# A minibinder at the edge of a DNA gyrase inhibitor

Our target was the DNA gyrase inhibitor of Pectobacterium carotovorum subsp. carotovorum: MSIRIELAESMEVLSLRVVGPYYEKIPQGFDEILSWAREHHLSIDKSLAFYWDDPSKVEADELRADVAITCKEMPSTLPEDVGIRREVIPGGLYAVTHTIVENGDFAKAWDDFYKAINAQGYCPAGDICYESYLCDGSNGKWDIEIWQSVEAAN

Our starting point was an 81-residue minibinder: SRYSNDIESIVAAMFAAYRILRDVFPDEPDNGEAFRLTYDPEERRITIELIREGETVEFDGEDMLEDMMDFVEELAERRRR

The predicted pose of the binder on its target:
């Protein structure tokens, strides 16, 4: 798996927390935030999923993630009662890979990605890891980027 | 060379170049990315993309970091004209 190291700008997102099994809650979260964005006539640029818990260490019903979007023009105000928040994703040093995931094998893609990061002399640093979706996955193939905040390994 | 190409030196030089590029191409709220700064560890190559100018510059080899820093410092000098 090939990776690049990118020094990225900070990124404003609109995000919605989901809690529960990722395979179920991520799609449900996207249905919610995308419907909301359409109602508010937002011009969506990127669709992202941020992961905060390790499925091997945290019970499925307690897994935390955020579904998120970027917009060409960010809304100045947000309704308080919908759970959608404006967040700033920190800029800095990231490892990135562009890959196509078939048969839902996201776990293999992440494993290969972390092996490549380590093989190139970097290690995960900070808390940011996410997927950026380049397509909607309707044909069973996910064209994605995988992003992980990193530092030079000691 | 003034720079070694070890990983820590590459990272430090990328941050230094980033700060210069950010000063030359300041953020605008509705304009998206003005530049992109990447390193390919397999090819051992740094790329600077100047998105609004449509220019891409690559740096590699023994003088990679020195050549990158010279380039971004020249950009900063040009802006002052």
């Amino acid at each position: 798996m090939s990776i690049r190291i990118e020094l990225a700008e900070s990124m404003e997102v609109l995000s919605l927390r989901v809690v529960g099994p990722y395979y179920e809650k991520i799609p449900q979260g996207f249905d919610e935030i995308l419907s909301w964005a359409r109602e508010h006539h937002l011009s969506i640029d990127k669709s992202l999923a941020f992961y905060w818990d390790d499925p091997s260490k945290v019970e499925a019903d307690e897994l935390r993630a955020d579904v998120a979007i970027t917009c060409k023009e960010m809304p100045s105000t947000l309704p308080e009662d919908v759970g959608i928040r404006r967040e700033v994703i920190p800029g800095g040093l990231y490892a990135v890979t562009h890959t196509i995931v078939e048969n839902g094998d996201f776990a293999k893609a992440w494993d290969d990605f972390y092996k490549a990061i380590n093989a190139q002399g970097y290690c995960p640093a900070g808390d940011i890891c996410y997927e950026s979706y380049l397509c909607d996955g309707s044909n069973g193939k996910w064209d994605i980027e995988i992003w992980q905040s990193v530092e030079a390994a000691n | 060379s003034r720079y070694s190409n070890d990983i820590e030196s590459i990272v430090a030089a990328m941050f230094a170049a980033y700060r210069i590029l950010r000063d030359v191409f300041p953020d605008e709220p509705d304009n998206g990315e003005a530049f992109r700064l990447t390193y390919d560890p397999e090819e051992r190559r740094i790329t600077i993309e100047l998105i609004r100018e449509g220019e891409t510059v690559e740096f590699d080899g023994e003088d990679m970091l020195e050549d990158m820093m010279d380039f971004v410092e020249e950009l900063a000098e040009r802006r002052r004209r």

Let's begin with the site. The binder's first strand lay alongside a target strand, with backbone hydrogen bonds from binder Leu37 and Tyr39 to target Leu7 and Ile5, respectively. The binder's first helix covered target Leu7, Leu93, Gly121, Tyr122 and Ala152. Two target acids, Glu6 and Glu9, bordered this largely nonpolar patch.

All structures and effects on binding here were computed predictions, not measurements. Each candidate was made from, and compared with, the best design so far, which I'll call the parent.

## The paired strands and their acidic border

Given P26R, N31R and Y39F, the model expected improved binding. In the binder's loop, Asn31 had made no lasting contact, whereas Arg31 formed a salt bridge with target Glu9. Binder Asp27 also stopped crowding that acid, while Arg26, like the proline, found no steady partner. On the binder's strand, Phe39 kept the backbone bond and packing with target Ile5, so the hydroxyl seemed dispensable. Better charge matching plausibly helped, and this candidate became the parent.

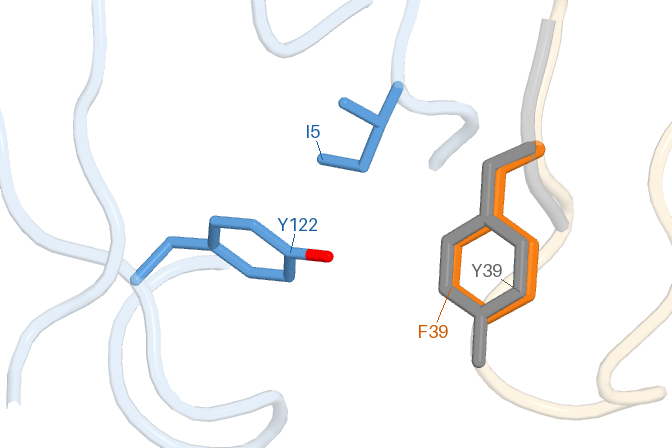
Y39F beside target Ile5 and Tyr122, with the old side chain gray, the new one orange and target residues blue. Only one of the repeated predictions is pictured each time, with dashes for its possible hydrogen bonds; only those that persist from model to model count as bonds in the text.

A helix and a strand mutation in the binder, Y18Q and L37I, were predicted to strengthen binding. Binder Gln18 did much of the tyrosine's job with less bulk, touching target Leu7 and hydrogen bonding to Glu9. Binder Ile37 kept the backbone bond to target Leu7. Meanwhile, binder Met14 settled against target Leu7 and binder Phe35 against target Glu9, suggesting a closer fit. Both mutations were carried forward.

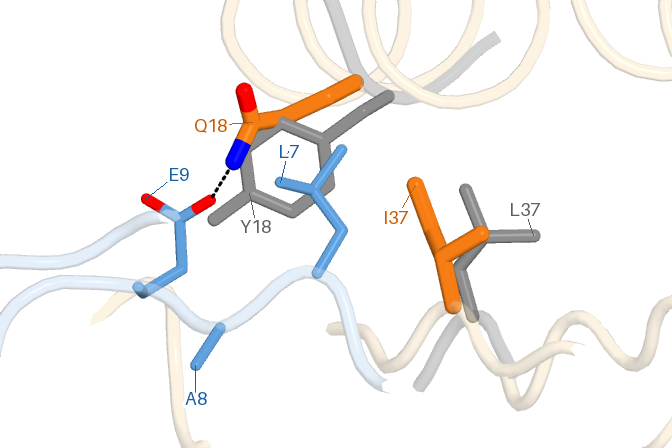
Y18Q and L37I with target Leu7, Ala8 and Glu9.

Versus the parent, the I7V, E8Y and G32K candidate was probably the weaker binder. On the binder's helix, Val7 kept the isoleucine's partners and position 8 remained peripheral. In its loop, Gly32 had only grazed target Glu9, whereas Lys32 leaned on it and hydrogen bonded to target Ser10. But binder Gln18, Arg31 and Phe35 lost their contacts with that glutamate, so the lysine may have displaced better partners.

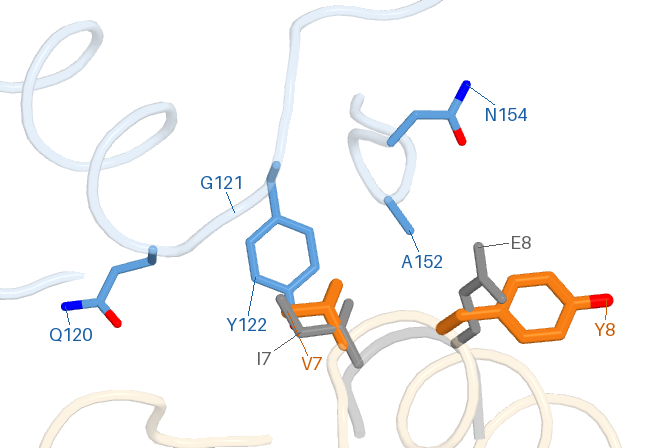
I7V and E8Y near target Gly121, Tyr122, Ala152 and Asn154.

Given I37Y, F39T and E42H, the model expected greatly diminished binding. The parent's strand pairing and the hydrogen bond from its loop residue Glu42 to target Ser2 gave way to a different pose. Binder Tyr37 now met target Phe106 and Ala107, Thr39 met target Asn103 and Trp142, and His42 met target Asn139 and Gly140. Perhaps extra bulk at 37 and a missing ring at 39 spoiled the original fit.

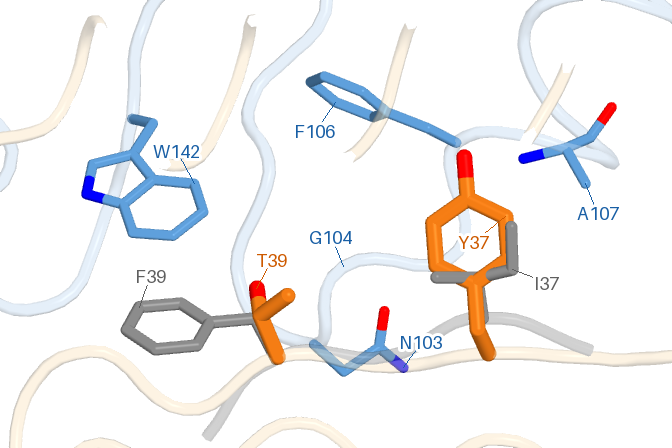
I37Y and F39T near target Asn103, Phe106, Ala107 and Trp142, with the parent laid onto the new pose.

The strand and loop mutations F35N, T38K and E42H were predicted to weaken binding severely. In the parent, Phe35 had rested on target Glu9, Thr38 on target Arg4 and Glu6, and Glu42 had bonded to target Ser2. This candidate could not be placed reliably, so repulsion between the new lysine and target Arg4 is only a guess.

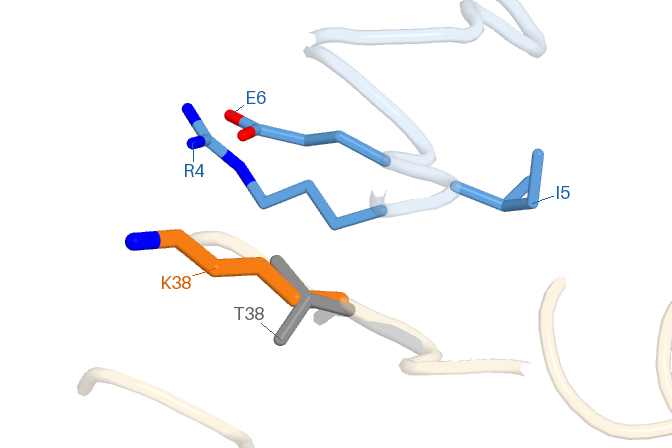
T38K with target Arg4, Ile5 and Glu6.

Against the parent, the R31Y and F39W candidate was likely the weaker binder. Binder Arg31 had lain against target Glu9, but Tyr31 merely brushed target Lys72. Binder Trp39 still held target Ile5, although binder Pro41 lost target Ile3 and binder Glu33 approached the like-charged target Glu6. Either the missing positive charge or the larger ring could have been responsible.

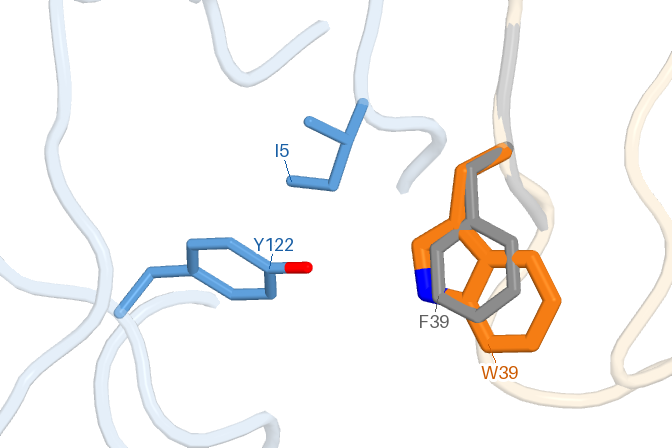
F39W beside target Ile5 and Tyr122.

## The helix face and the neighboring strand

Given E8R and D60E, the model expected essentially unaltered binding, and the parent stayed. On the binder's helix, Arg8 turned a glancing contact with target Asn154 into a hydrogen bond, while loop position 60 remained without a partner. An exposed bond at the target's chain end competes with water, which may be why it added little.

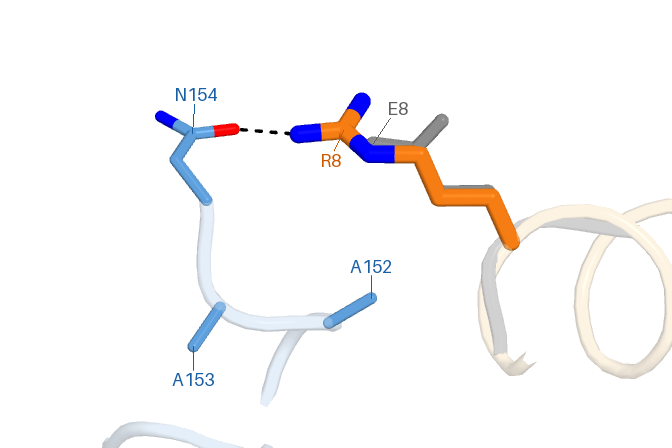
E8R near target Ala152, Ala153 and Asn154.

The helix mutations F15V and Q18F, with P41H in a loop, were predicted to weaken binding greatly. Binder Val15 and Phe18 still touched target Leu7, but phenylalanine could not supply the hydrogen bond to target Glu9. Binder His41 gave up the proline's contact with target Ile3 and hydrogen bonded to target Gln120 and Tyr122. Binder Ile7 and Met14 both lost packing, suggesting that the new bonds could not repay a poorly seated helix.

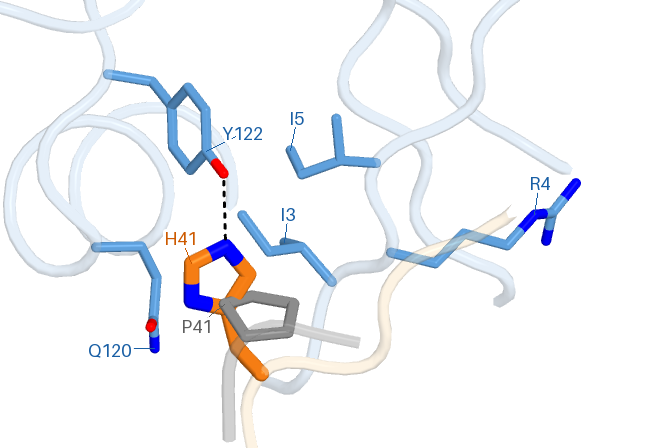
P41H among target Ile3, Ile5, Gln120 and Tyr122.

Versus the parent, the F35H, T38N and F39V candidate was predicted to be much the weaker binder. These strand positions had covered target Glu9, Arg4, Glu6 and Ile5, and now no trustworthy pose emerged. I suspect that the strand lost too much nonpolar surface, and asparagine also favors strands less than threonine does.

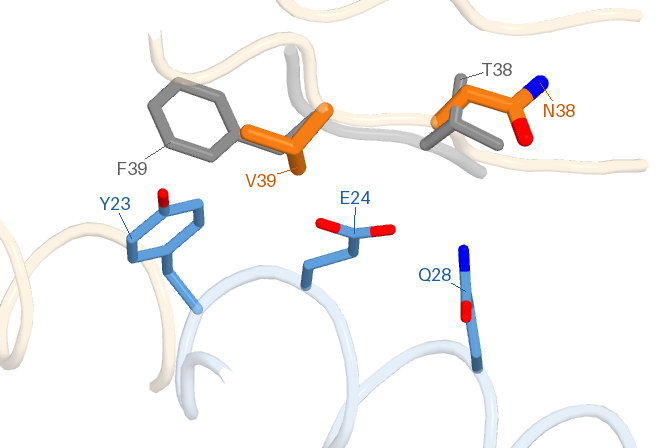
F39V and T38N near target Tyr23, Glu24 and Gln28, with the parent laid onto the new pose.

Given F15W, I37H and P41H, the model expected sharply diminished binding. The parent's Phe15 and Ile37 had met target Leu7 through side chain and backbone, respectively, and its Pro41 had touched target Ile3 and Gln120. Larger or more polar rings may have fitted badly, but the pose was too uncertain to tell.

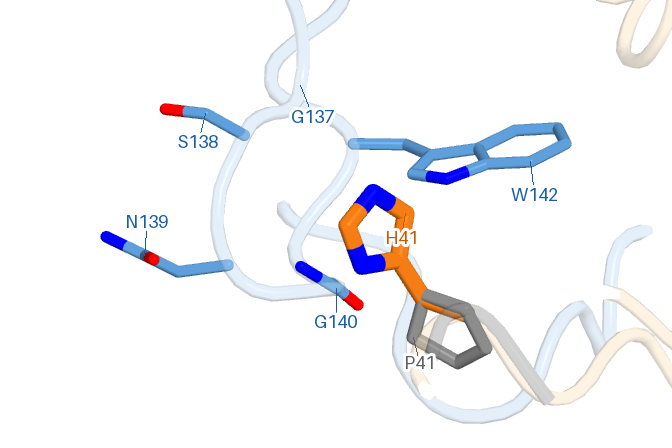
P41H near target Asn139, Gly140 and Trp142, with the parent laid onto the new pose.

The helix mutations I7P and F15Y, with T38I on the strand, were predicted to strengthen binding slightly. Binder Pro7, early in the helix where proline is more easily tolerated, kept target Gly121 and Tyr122, while binder Glu8 took over target Ala152. Binder Tyr15 stayed on target Leu7, and Met14 gained target Ile5. Binder Ile38, branched and strand-friendly like threonine, retained target Arg4 and Glu6. Binder Arg36 lost packing on target Glu6 and neared the like-charged Arg4, possibly limiting the gain. This candidate became the parent.

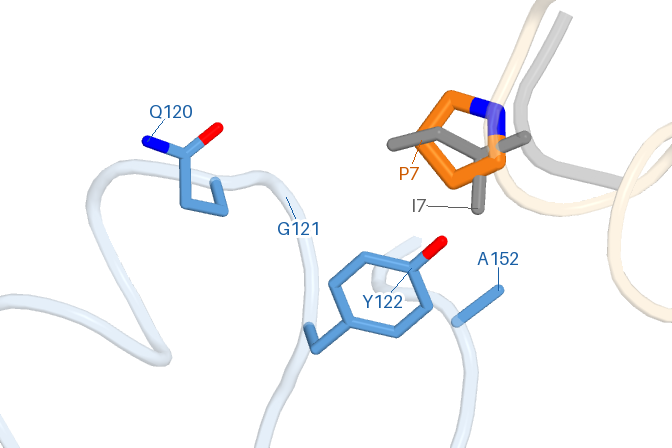
I7P with target Gln120, Gly121, Tyr122 and Ala152.

## The polar rim and the nonpolar center

Compared with this parent, the E8Q, R31N and E33P candidate was probably an equally good binder, and it was not kept. Binder Gln8 stayed on target Ala152 and added a hydrogen bond to Asn154. In the binder's loop, Asn31 let go of target Glu9, and position 33 still had no steady contact. Binder Pro7, Met14 and Phe35 also lost some packing, so gains and losses may have cancelled.

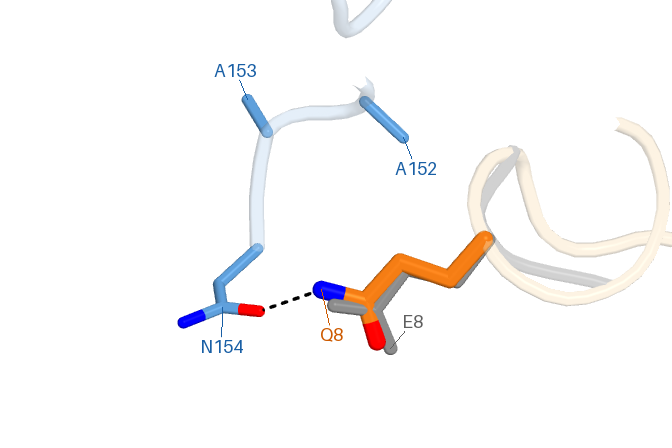
E8Q beside target Ala152, Ala153 and Asn154.

Given P7W, R31D and I38E, the model expected far poorer binding and offered no dependable pose. Judging from the parent, the acids at binder positions 31 and 38 would have faced target Glu9 and Glu6, inviting repulsion. Tryptophan may also have been too large for the proline's place against target Gly121 and Tyr122.

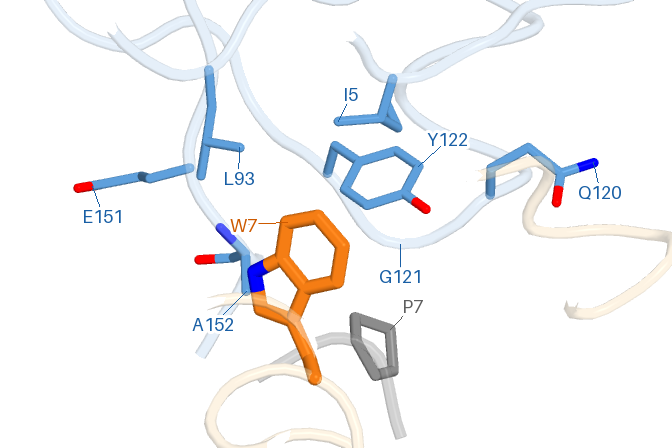
P7W among target Leu93, Gly121, Tyr122 and Ala152.

Two mutations in the binder's helix, M14Y and R22H, were predicted to weaken binding drastically. Flexible Met14 had spanned target Ile5 and Leu7, and Arg22 had formed a salt bridge with target Glu9. The new placement was uncertain, but a rigid tyrosine and a shorter, mostly neutral histidine seemed ill suited to those jobs.

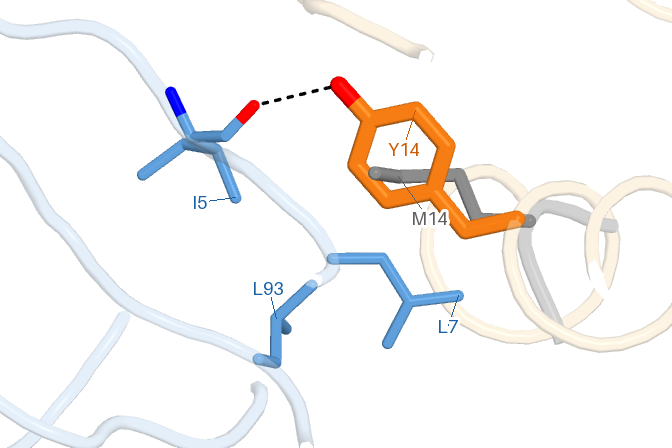
M14Y with target Ile5, Leu7 and Leu93.

Versus the parent, the E8Y, Y15D and I38Y candidate was probably a slightly weaker binder. Binder Tyr38 preserved the contacts with target Arg4 and Glu6, but binder Tyr8 and Asp15 now only skimmed target Ala152 and Leu7, respectively. Binder Met14 lost target Ile5, and binder Glu33 neared target Asp45. Thinner cover over the nonpolar patch could explain the small cost.

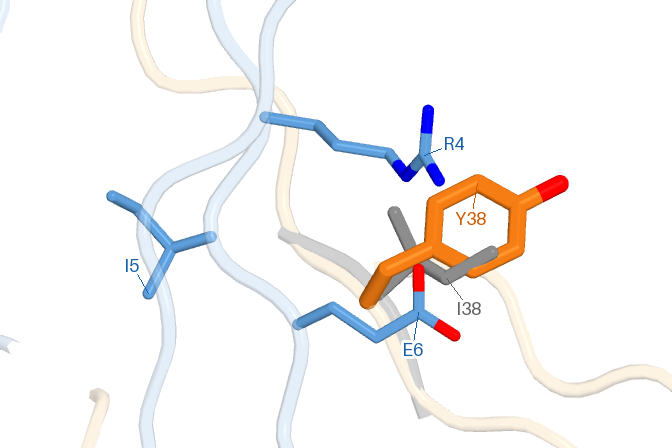
I38Y across from target Arg4, Ile5 and Glu6.

Given R22N and I38L, the model expected diminished binding. Short, neutral Asn22 on the binder hardly reached target Glu9, so the salt bridge disappeared. Binder Leu38 kept the isoleucine's partners and Pro41 gained target Ile5, but binder Pro7, Glu8 and Met14 each lost packing. The salt bridge is my main suspect, though leucine may have contributed.

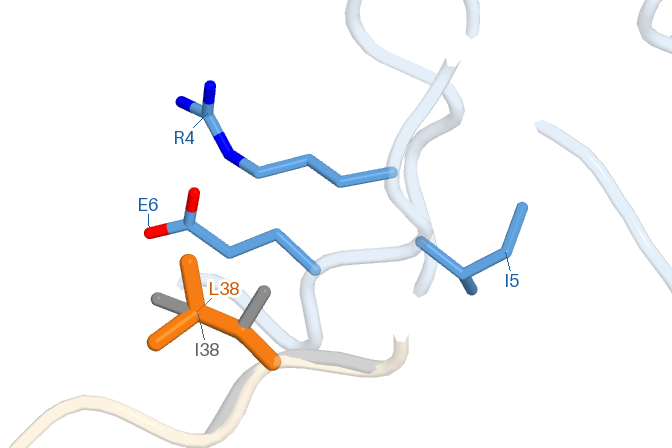
I38L alongside target Arg4, Ile5 and Glu6.

## The interface as a whole

The best design carried I7P, F15Y, Y18Q, P26R, N31R, L37I, T38I and Y39F, and was predicted to bind far better than the starting design: SRYSNDPESIVAAMYAAQRILRDVFRDEPDRGEAFRIIFDPEERRITIELIREGETVEFDGEDMLEDMMDFVEELAERRRR

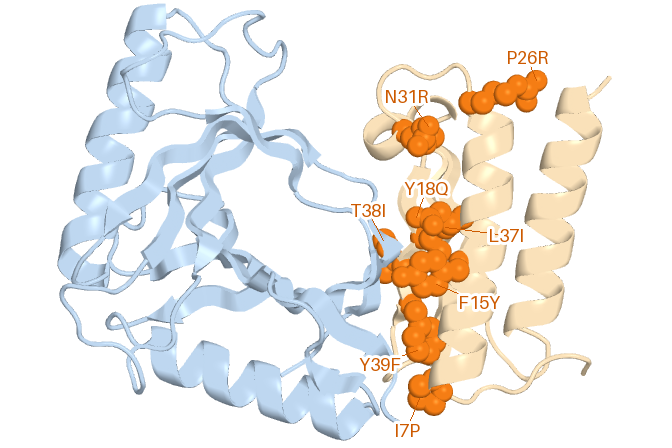
The final complex, with the target pale blue, the binder pale orange and side chains that differ from the start as orange spheres.

So what did this target want? Mutations always came in groups, so the lessons for single positions are inferences.

First, the predictions favored a binder strand paired with target Ile5 and Leu7, carrying isoleucine at 37, a β-branched residue at 38, and phenylalanine at 35 and 39. Just beyond it, they favored keeping binder Pro41 against target Ile3 and Gln120, and Glu42 bonded to target Ser2.

Second, they favored a closely fitting binder helix: a compact nonpolar residue at 7, Val11 on target Leu93, flexible Met14 across target Ile5 and Leu7, and, more mildly, phenylalanine or tyrosine at 15.

Third, they favored hydrogen bond donors and positive charge around target Glu9, especially binder Gln18 and Arg22. Binder Arg31 suited that region too, although one candidate lost it without a net cost.

The predictions argued against acids facing the target's glutamates, polar replacements for the strand's nonpolar residues, and bulky rings at binder positions 7, 14 and 37. Extra hydrogen bonds from binder position 8 to the target's chain end brought no evident predicted gain.